Designing a minibinder against a GCN5-related N-acetyltransferase

The target is a GCN5-related N-acetyltransferase from the Parcubacteria group. The site centres on an exposed beta strand near its N-terminus, together with neighbouring strands, loops and helices.

Target sequence: MGKKKDTSLSFAIVLREGDEMIGVTSTRNIDHRQGTAVGGILIGRKDLWGTGVGTEATMLSLYYAFTTLNLRKVCSSVYAFNERSIAYQKKCGFREEGRLIRQHRHEFDWVDEILLAVFAEDFQPLWEKFAKDLPE

Starting binder, 85 residues: GFLETLKRGKYEIILFFIRDKGNSKNEAQRALLDQAKPEDRERLKEIAEEALEMLEKMDDEGSFDKDAVIEDVKDRLDIIEEYEQ

Folding the sequences together gives this model.
Amino acid sequence: MGKKKDTSLSFAIVLREGDEMIGVTSTRNIDHRQGTAVGGILIGRKDLWGTGVGTEATMLSLYYAFTTLNLRKVCSSVYAFNERSIAYQKKCGFREEGRLIRQHRHEFDWVDEILLAVFAEDFQPLWEKFAKDLPE
Amino acid sequence: GFLETLKRGKYEIILFFIRDKGNSKNEAQRALLDQAKPEDRERLKEIAEEALEMLEKMDDEGSFDKDAVIEDVKDRLDIIEEYEQ
């Protein structure tokens, strides 16, 4: 009712061995006129954090965004304390575009929000390297 | 294939929700399901149920709009149940 009516997609992230769902990625606010969208990822299996899963899932999501959706820029944001998420997003070509100071209440503190973005032309060579190391 | 997937390395991603801007009757979601075989609809239901369970347990730590995705997953489950009739 009061929700935004955006163009969006959601994907399940599945571990191929055992066919287990481990997370969700979303591509929201898809704007084909501007060639932009907002990406998000959540890995529900905390024991997999730090194993490269965030990087791999993000690479797959971005590949879809830049090839199938033909976007030019994918945006993201993350709380500044989430160093793991920032690190794997930067591995996928995201760069910081801004910082919103004390933007959100989190538990008993006000936290900064980091604005990140990646462009198709910066992603392409990273995908080529990533894809060469993968089985078919 | 019906289930749009991308497989690379250890993981694959499976498209399980679509919304077009301004679509109040979930036409994009229904179009996806109209093309699906019964076994594909069943797998989409399983995915949606697992996603909902996972999302409801997790804290929001940033850019992921958890509440919006939860609402989308619930809408998906309602629609899938129509196709099981």

Every structure and outcome here is computed, with nothing measured in an assay. Each step edits the incumbent, the best binder so far, and edits carry forward only if they improve on it.

Step 1 is Phe16Asp, in the binder's second strand. Phe16 pairs its backbone with target Ser10 and rests against Ser10, Phe11, Ala12 and Val24. Versus the incumbent, the variant is predicted to bind worse. Aspartate keeps only the Phe11 contact, probably because a short, charged side chain covers this largely nonpolar patch poorly.

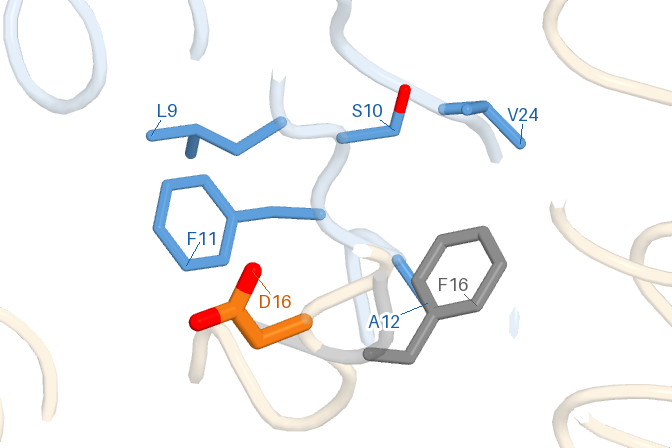
Phe16Asp, with the old side chain gray, the new one orange and target Ser10, Phe11, Ala12 and Val24 blue. Throughout, dashed lines are the polar contacts of just the one model drawn; the text counts only contacts that most of the models share.

Step 2 is Gly9Asp/Asp72Trp. Gly9, in a loop, hydrogen-bonds through its backbone to target Arg16, and Asp72, in the third helix, forms a salt bridge with target Arg28. Given these edits, predicted binding drops sharply. Asp9 only grazes Arg16, while Trp72 lies against target Ser8. Losing either the salt bridge or glycine's flexibility could be responsible.

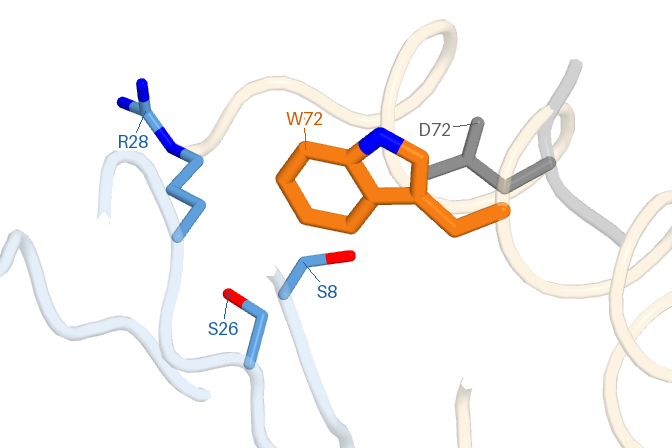
Asp72Trp beside target Ser8, Ser26 and Arg28.

Step 3 is Arg43Ala/Leu55Ile, in the second helix. Arg43 forms a salt bridge with target Asp19, and Leu55 brushes target Val24 and Leu42. Compared with the incumbent, the pair produces looser modelled binding. Ile55 settles against Val24, but Ala43 has no lasting contact, so the lost charge pair may outweigh the added packing.

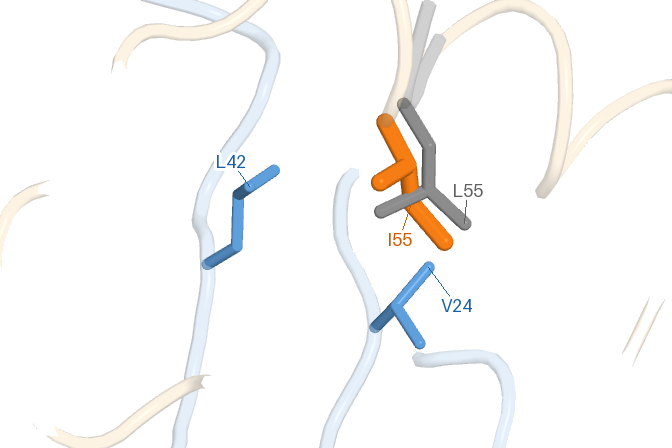
Leu55Ile beside target Val24 and Leu42.

Step 4 is Glu12Ser/Gly62Met. Glu12, in the second strand, pairs with target Val14 and lies against Val14 and Arg16, close to the similarly charged Asp19. Gly62, in a loop, skims target Tyr79. If these edits go ahead, the incumbent is expected to remain the better binder. Ser12 keeps only the backbone bond, and Met62 gains nothing. Serine may be too short here, though the edits cannot be separated.

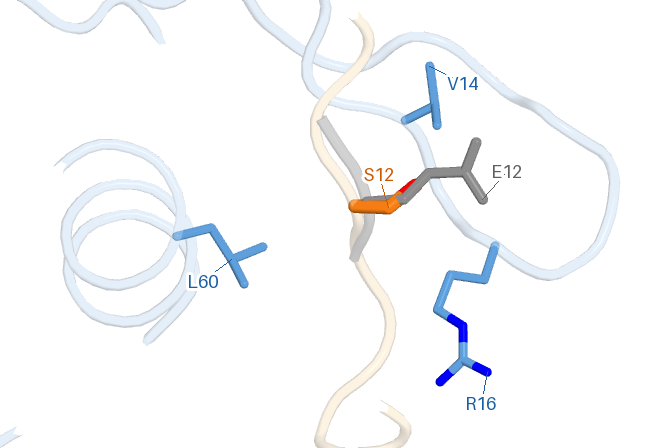
Glu12Ser beside target Val14, Arg16 and Leu60.

Step 5 is Ala68Trp, where the third helix just reaches target Arg28. For this variant, computed binding deteriorates. Tryptophan leans on Arg28, but binder Arg19 loses its salt bridge with target Asp6. The bulky ring may disturb its surroundings more than its own contact repays.

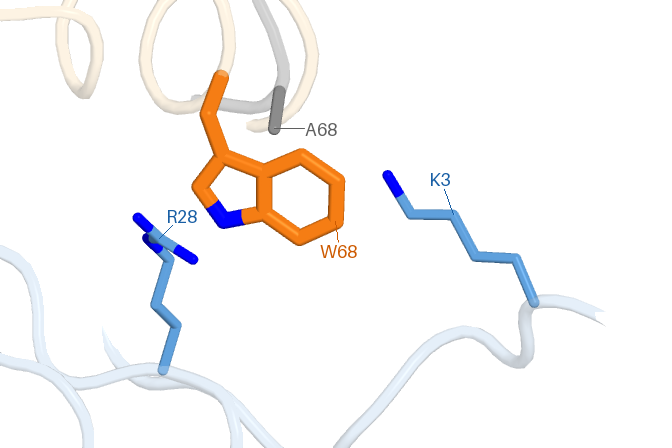
Ala68Trp beside target Lys3 and Arg28.

Step 6 is Leu6Arg, in the first strand, where leucine sits against target Leu60 and Tyr63. Versus the incumbent, the variant is predicted to bind about equally well, so leucine stays. Arg6 lies along target Tyr64 and hydrogen-bonds to Thr68, apparently a fair exchange for the old hydrophobic contacts.

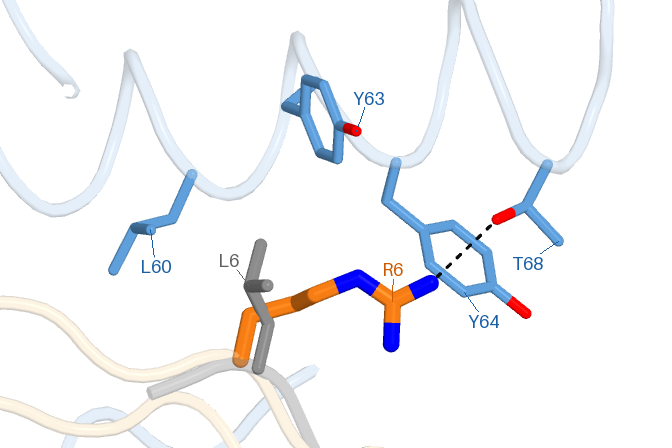
Leu6Arg beside target Leu60, Tyr63, Tyr64 and Thr68.

Step 7 is Glu4Tyr/Arg19Glu. Glu4, in the first strand, grazes target Tyr64. Arg19, in the second, pairs with target Ser8, forms a salt bridge with Asp6 and sits near the positive Arg28. Given both edits, predicted binding stays about level. Tyr4 meets target Phe11 and Tyr64, while Glu19 keeps only the backbone pairing. New packing and relief from repulsion may offset the lost bridge.

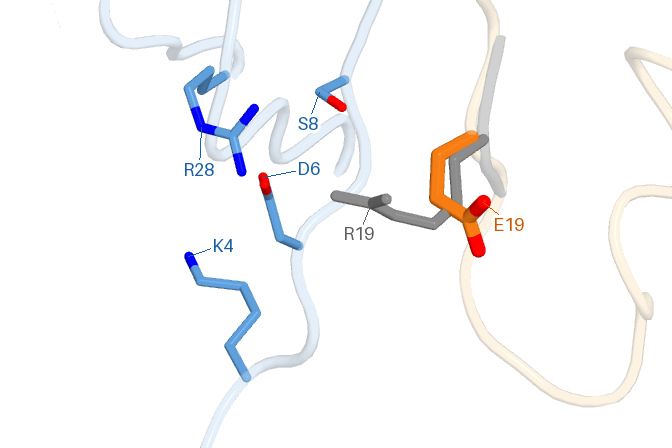
Arg19Glu beside target Asp6, Ser8 and Arg28.

Step 8 is Phe17Val/Ile47Pro. Phe17, in the second strand, pairs with target Ser10, and Ile47, in the second helix, lightly touches target Ala12 and Met21. Compared with the incumbent, the edits produce looser predicted binding. Val17 keeps the pairing and adds packing against Ser10, while Pro47 stays marginal. These contacts do not explain the loss, although proline, lacking a backbone amide hydrogen, may distort the helix.

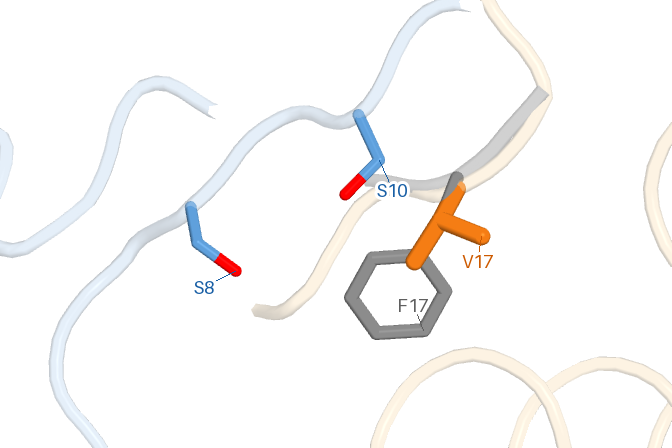
Phe17Val beside target Ser8 and Ser10.

Step 9 is Ile13Gln, at a second-strand position resting on target Phe11 and Leu60. If it goes ahead, the incumbent is expected to be roughly matched, so isoleucine stays. Glutamine keeps both contacts and also reaches the target's Ile13. Its uncharged side chain seems to offer enough carbon surface to stand in.

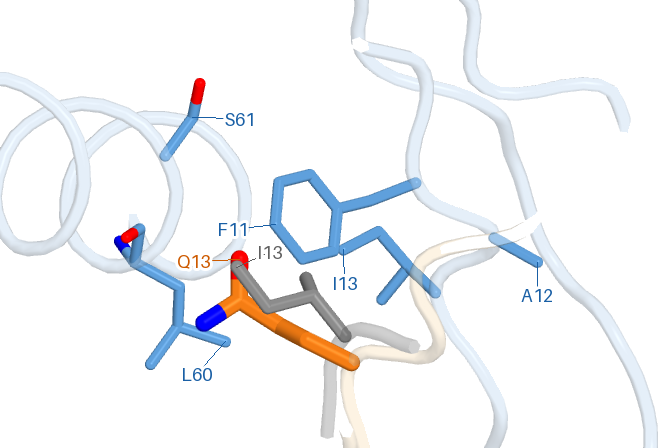
Binder Ile13Gln beside target Phe11, Ile13 and Leu60.

Step 10 is Met54Ile, in the second helix. Methionine lies across target Met21, Ile22, Gly23 and Gly44. For this variant, predicted binding improves, and it becomes the incumbent. Ile54 touches only Met21 and Ile22, but binder Lys7, Arg8 and Ile13 gain contacts with target Arg16, Phe130 and Ile13, respectively. The stiffer, branched side chain may let the whole binder seat better.

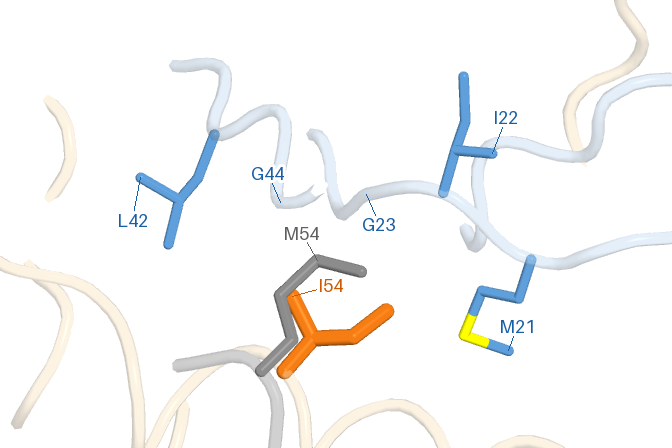
Met54Ile beside target Met21, Ile22, Gly23 and Gly44.

Step 11 is Leu6Lys/Arg8Asn, in the first strand. Leu6 touches target Leu60 and Tyr63. Arg8 stretches along the target's C-terminal region from Trp127 to Glu136, hydrogen-bonding to the backbone of Ala131 and Leu134. Versus the incumbent, the variant is predicted to bind worse. Lys6 shifts to target Arg16 and Trp127, and Asn8 touches Leu134, Pro135 and Glu136 without those bonds. Since position 6 tolerates arginine, shortening Arg8 is a plausible cause, though it is not tested alone.

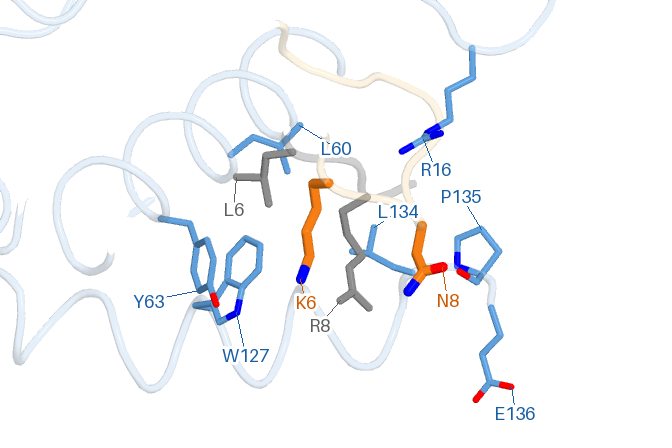
Leu6Lys/Arg8Asn beside target Arg16, Leu60, Tyr63, Trp127 and Leu134.

Step 12 is Ile13Glu/Leu15Lys. These second-strand residues together cover target Leu9, Phe11, Ile13 and Leu60. Given the edits, modelled binding drops steeply. Glu13 now pairs with target Val14 and Lys15 with Ala12, and both approach target Asp19, where the lysine forms a salt bridge. Those backbone partners previously belonged to binder positions 12 and 14, suggesting that the strand slips out of register to keep the charges off a hydrophobic surface.

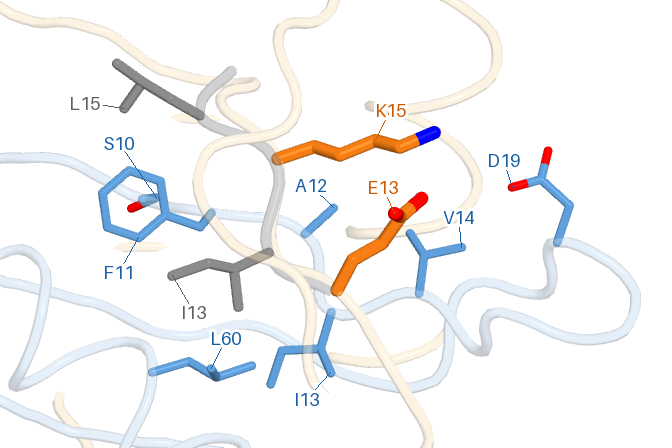
Ile13Glu/Leu15Lys beside target Phe11, Ala12, Val14, Asp19 and Leu60.

Step 13 is Gly22Pro, at a loop position with no lasting target contact. Compared with the incumbent, it produces roughly equivalent predicted binding and is not kept. Proline brushes target Lys5, Asp6 and Thr7. Binder Asn23 gains hydrogen bonding to Lys5 while binder Lys21 loses its bond to Thr7, changes that may cancel.

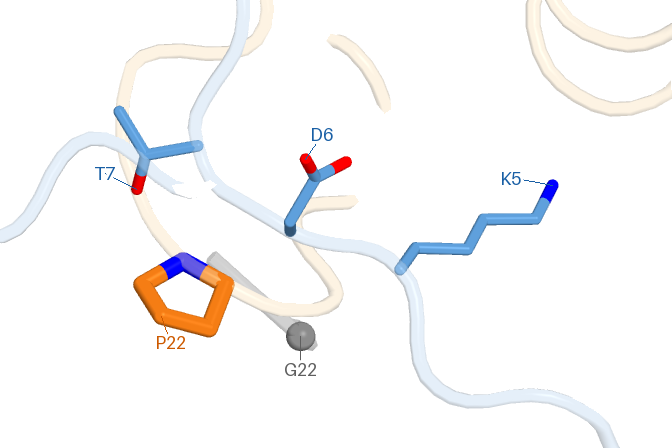
Gly22Pro beside target Lys5, Asp6 and Thr7.

Step 14 is Phe64Glu, in the loop before the third helix. The ring nestles against target Val24, Gly40, Ile41 and Leu42. If the edit goes ahead, the incumbent is predicted to remain the better binder. Glu64 holds no lasting contact, and binder Met58 and Ser63 also lose packing. A carboxylate probably prefers water to this nonpolar patch.

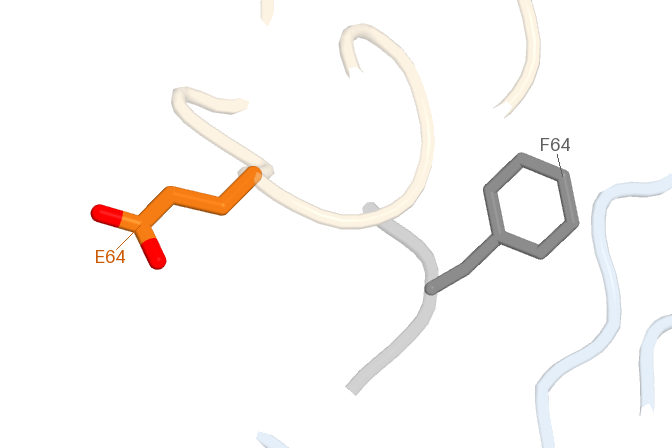
Phe64Glu, with the old binder laid onto the new pose and no target residue near enough to draw.

Step 15 is Ser63Tyr, in the same loop. Serine hydrogen-bonds to the backbone of target Gly39 and Ser77 and fits against Ser76 and Ser77. For this variant, computed binding deteriorates. Tyrosine still touches Ser77 but makes none of those bonds, probably because the ring is too large for the same close approach.

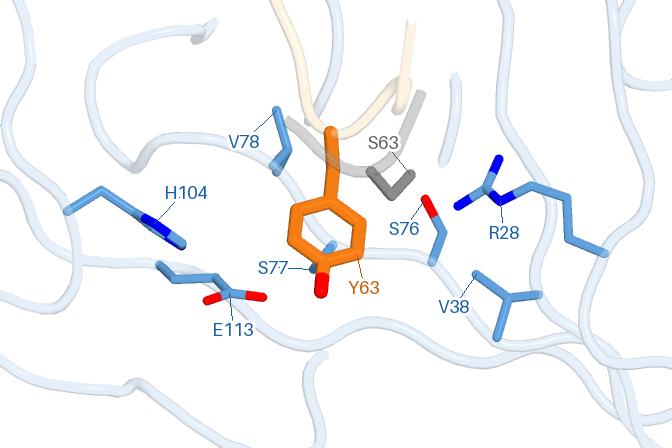
Ser63Tyr beside target Val38, Ser76, Ser77 and Val78.

Step 16 is Glu12Lys/Phe17Ser. Glu12 lies against target Val14 and Arg16, near the negative Asp19, while Phe17 pairs with and touches target Ser10. Versus the incumbent, the variant is predicted to bind better, and both edits join Met54Ile. Both positions keep their backbone pairing, and Lys12 retains the packing while adding a salt bridge to Asp19. Unlike the serine of step 4, lysine offers length and a complementary charge. That is a likely explanation, but Ser17 may contribute too.

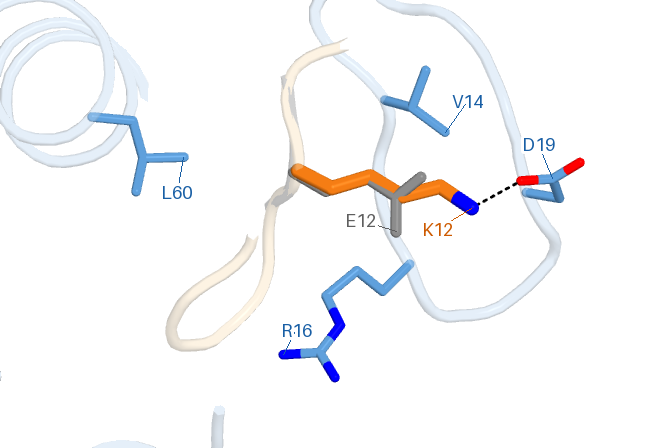
Glu12Lys beside target Val14, Arg16 and Asp19.

Step 17 is Gly62Gln, where the loop skims target Tyr79 and Phe81. Given this edit, predicted binding rises, making a new incumbent. Gln62 only grazes target Ile41 and Asn82, so its own contacts hardly explain the gain. The loop may settle differently, since binder Met58 now meets target Trp49 and binder Glu61 hydrogen-bonds to Asn82, although binder Leu55 and Asp59 lose contacts.

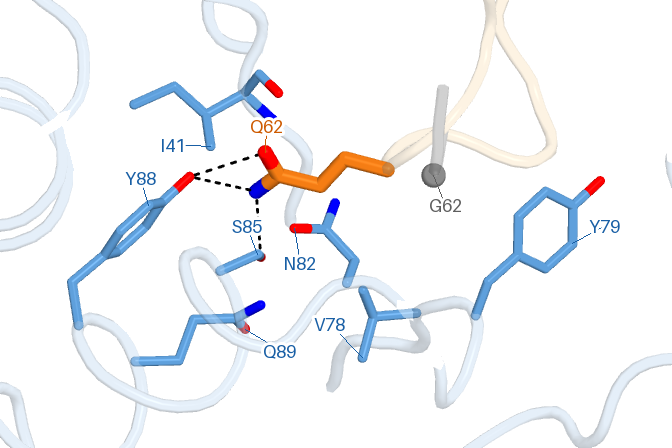
Gly62Gln beside target Ile41, Tyr79 and Asn82.

Step 18 is Ser63Gly. In this incumbent, the serine no longer has a stable target contact. Compared with it, the edit produces about equivalent predicted binding, and serine stays. Glycine just reaches target Ser77 and Val78. With the earlier hydrogen bonds already gone, there is probably little to lose.

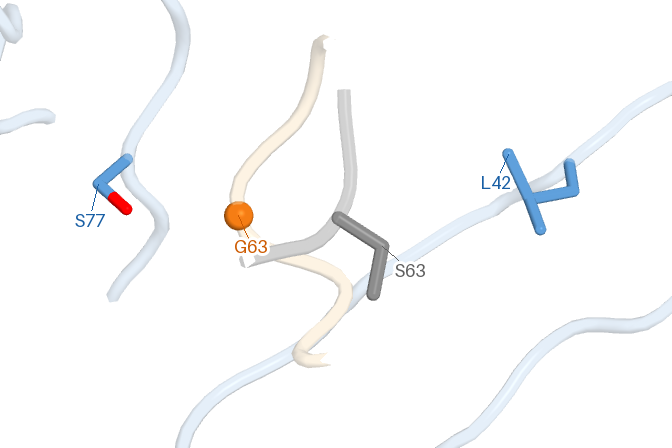
Ser63Gly beside target Leu42 and Ser77.

The best design overall carries Glu12Lys/Phe17Ser/Met54Ile/Gly62Gln. It is predicted to bind far better than the start, and its interface is modelled with confidence.

Final sequence: GFLETLKRGKYKIILFSIRDKGNSKNEAQRALLDQAKPEDRERLKEIAEEALEILEKMDDEQSFDKDAVIEDVKDRLDIIEEYEQ

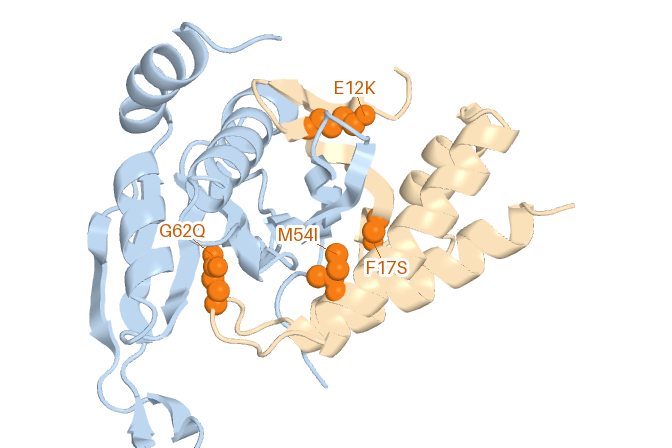
The final complex, with the target pale blue, the binder pale orange and side chains that differ from the start as orange spheres.

The predictions favor a binder that extends the target's sheet, with binder positions 10 to 19 pairing along target Arg16 to Ser8. Within that stretch they favor phenylalanine at 16 and uncharged packing residues at 13 and 15, with glutamine acceptable at 13. Around it, they appear to favor complementary charges: binder Lys12 and Arg43 facing target Asp19, and binder Asp72 facing target Arg28. Binder Arg8 supplies a long reach to the target's C-terminus. The evidence for these charged residues, and for position 15, comes from paired edits.

Beyond the strand, the predictions favor isoleucine at 54 against target Met21, glutamine at 62 and a small residue at 63. They prefer phenylalanine to glutamate at 64, although that ring is not among the final design's steady contacts. Binder positions 4, 6, 19 and 22 tolerate the changes tried. The things to avoid are charges facing hydrophobic patches, bulky rings at 63 or 68 and, probably, proline within the second helix.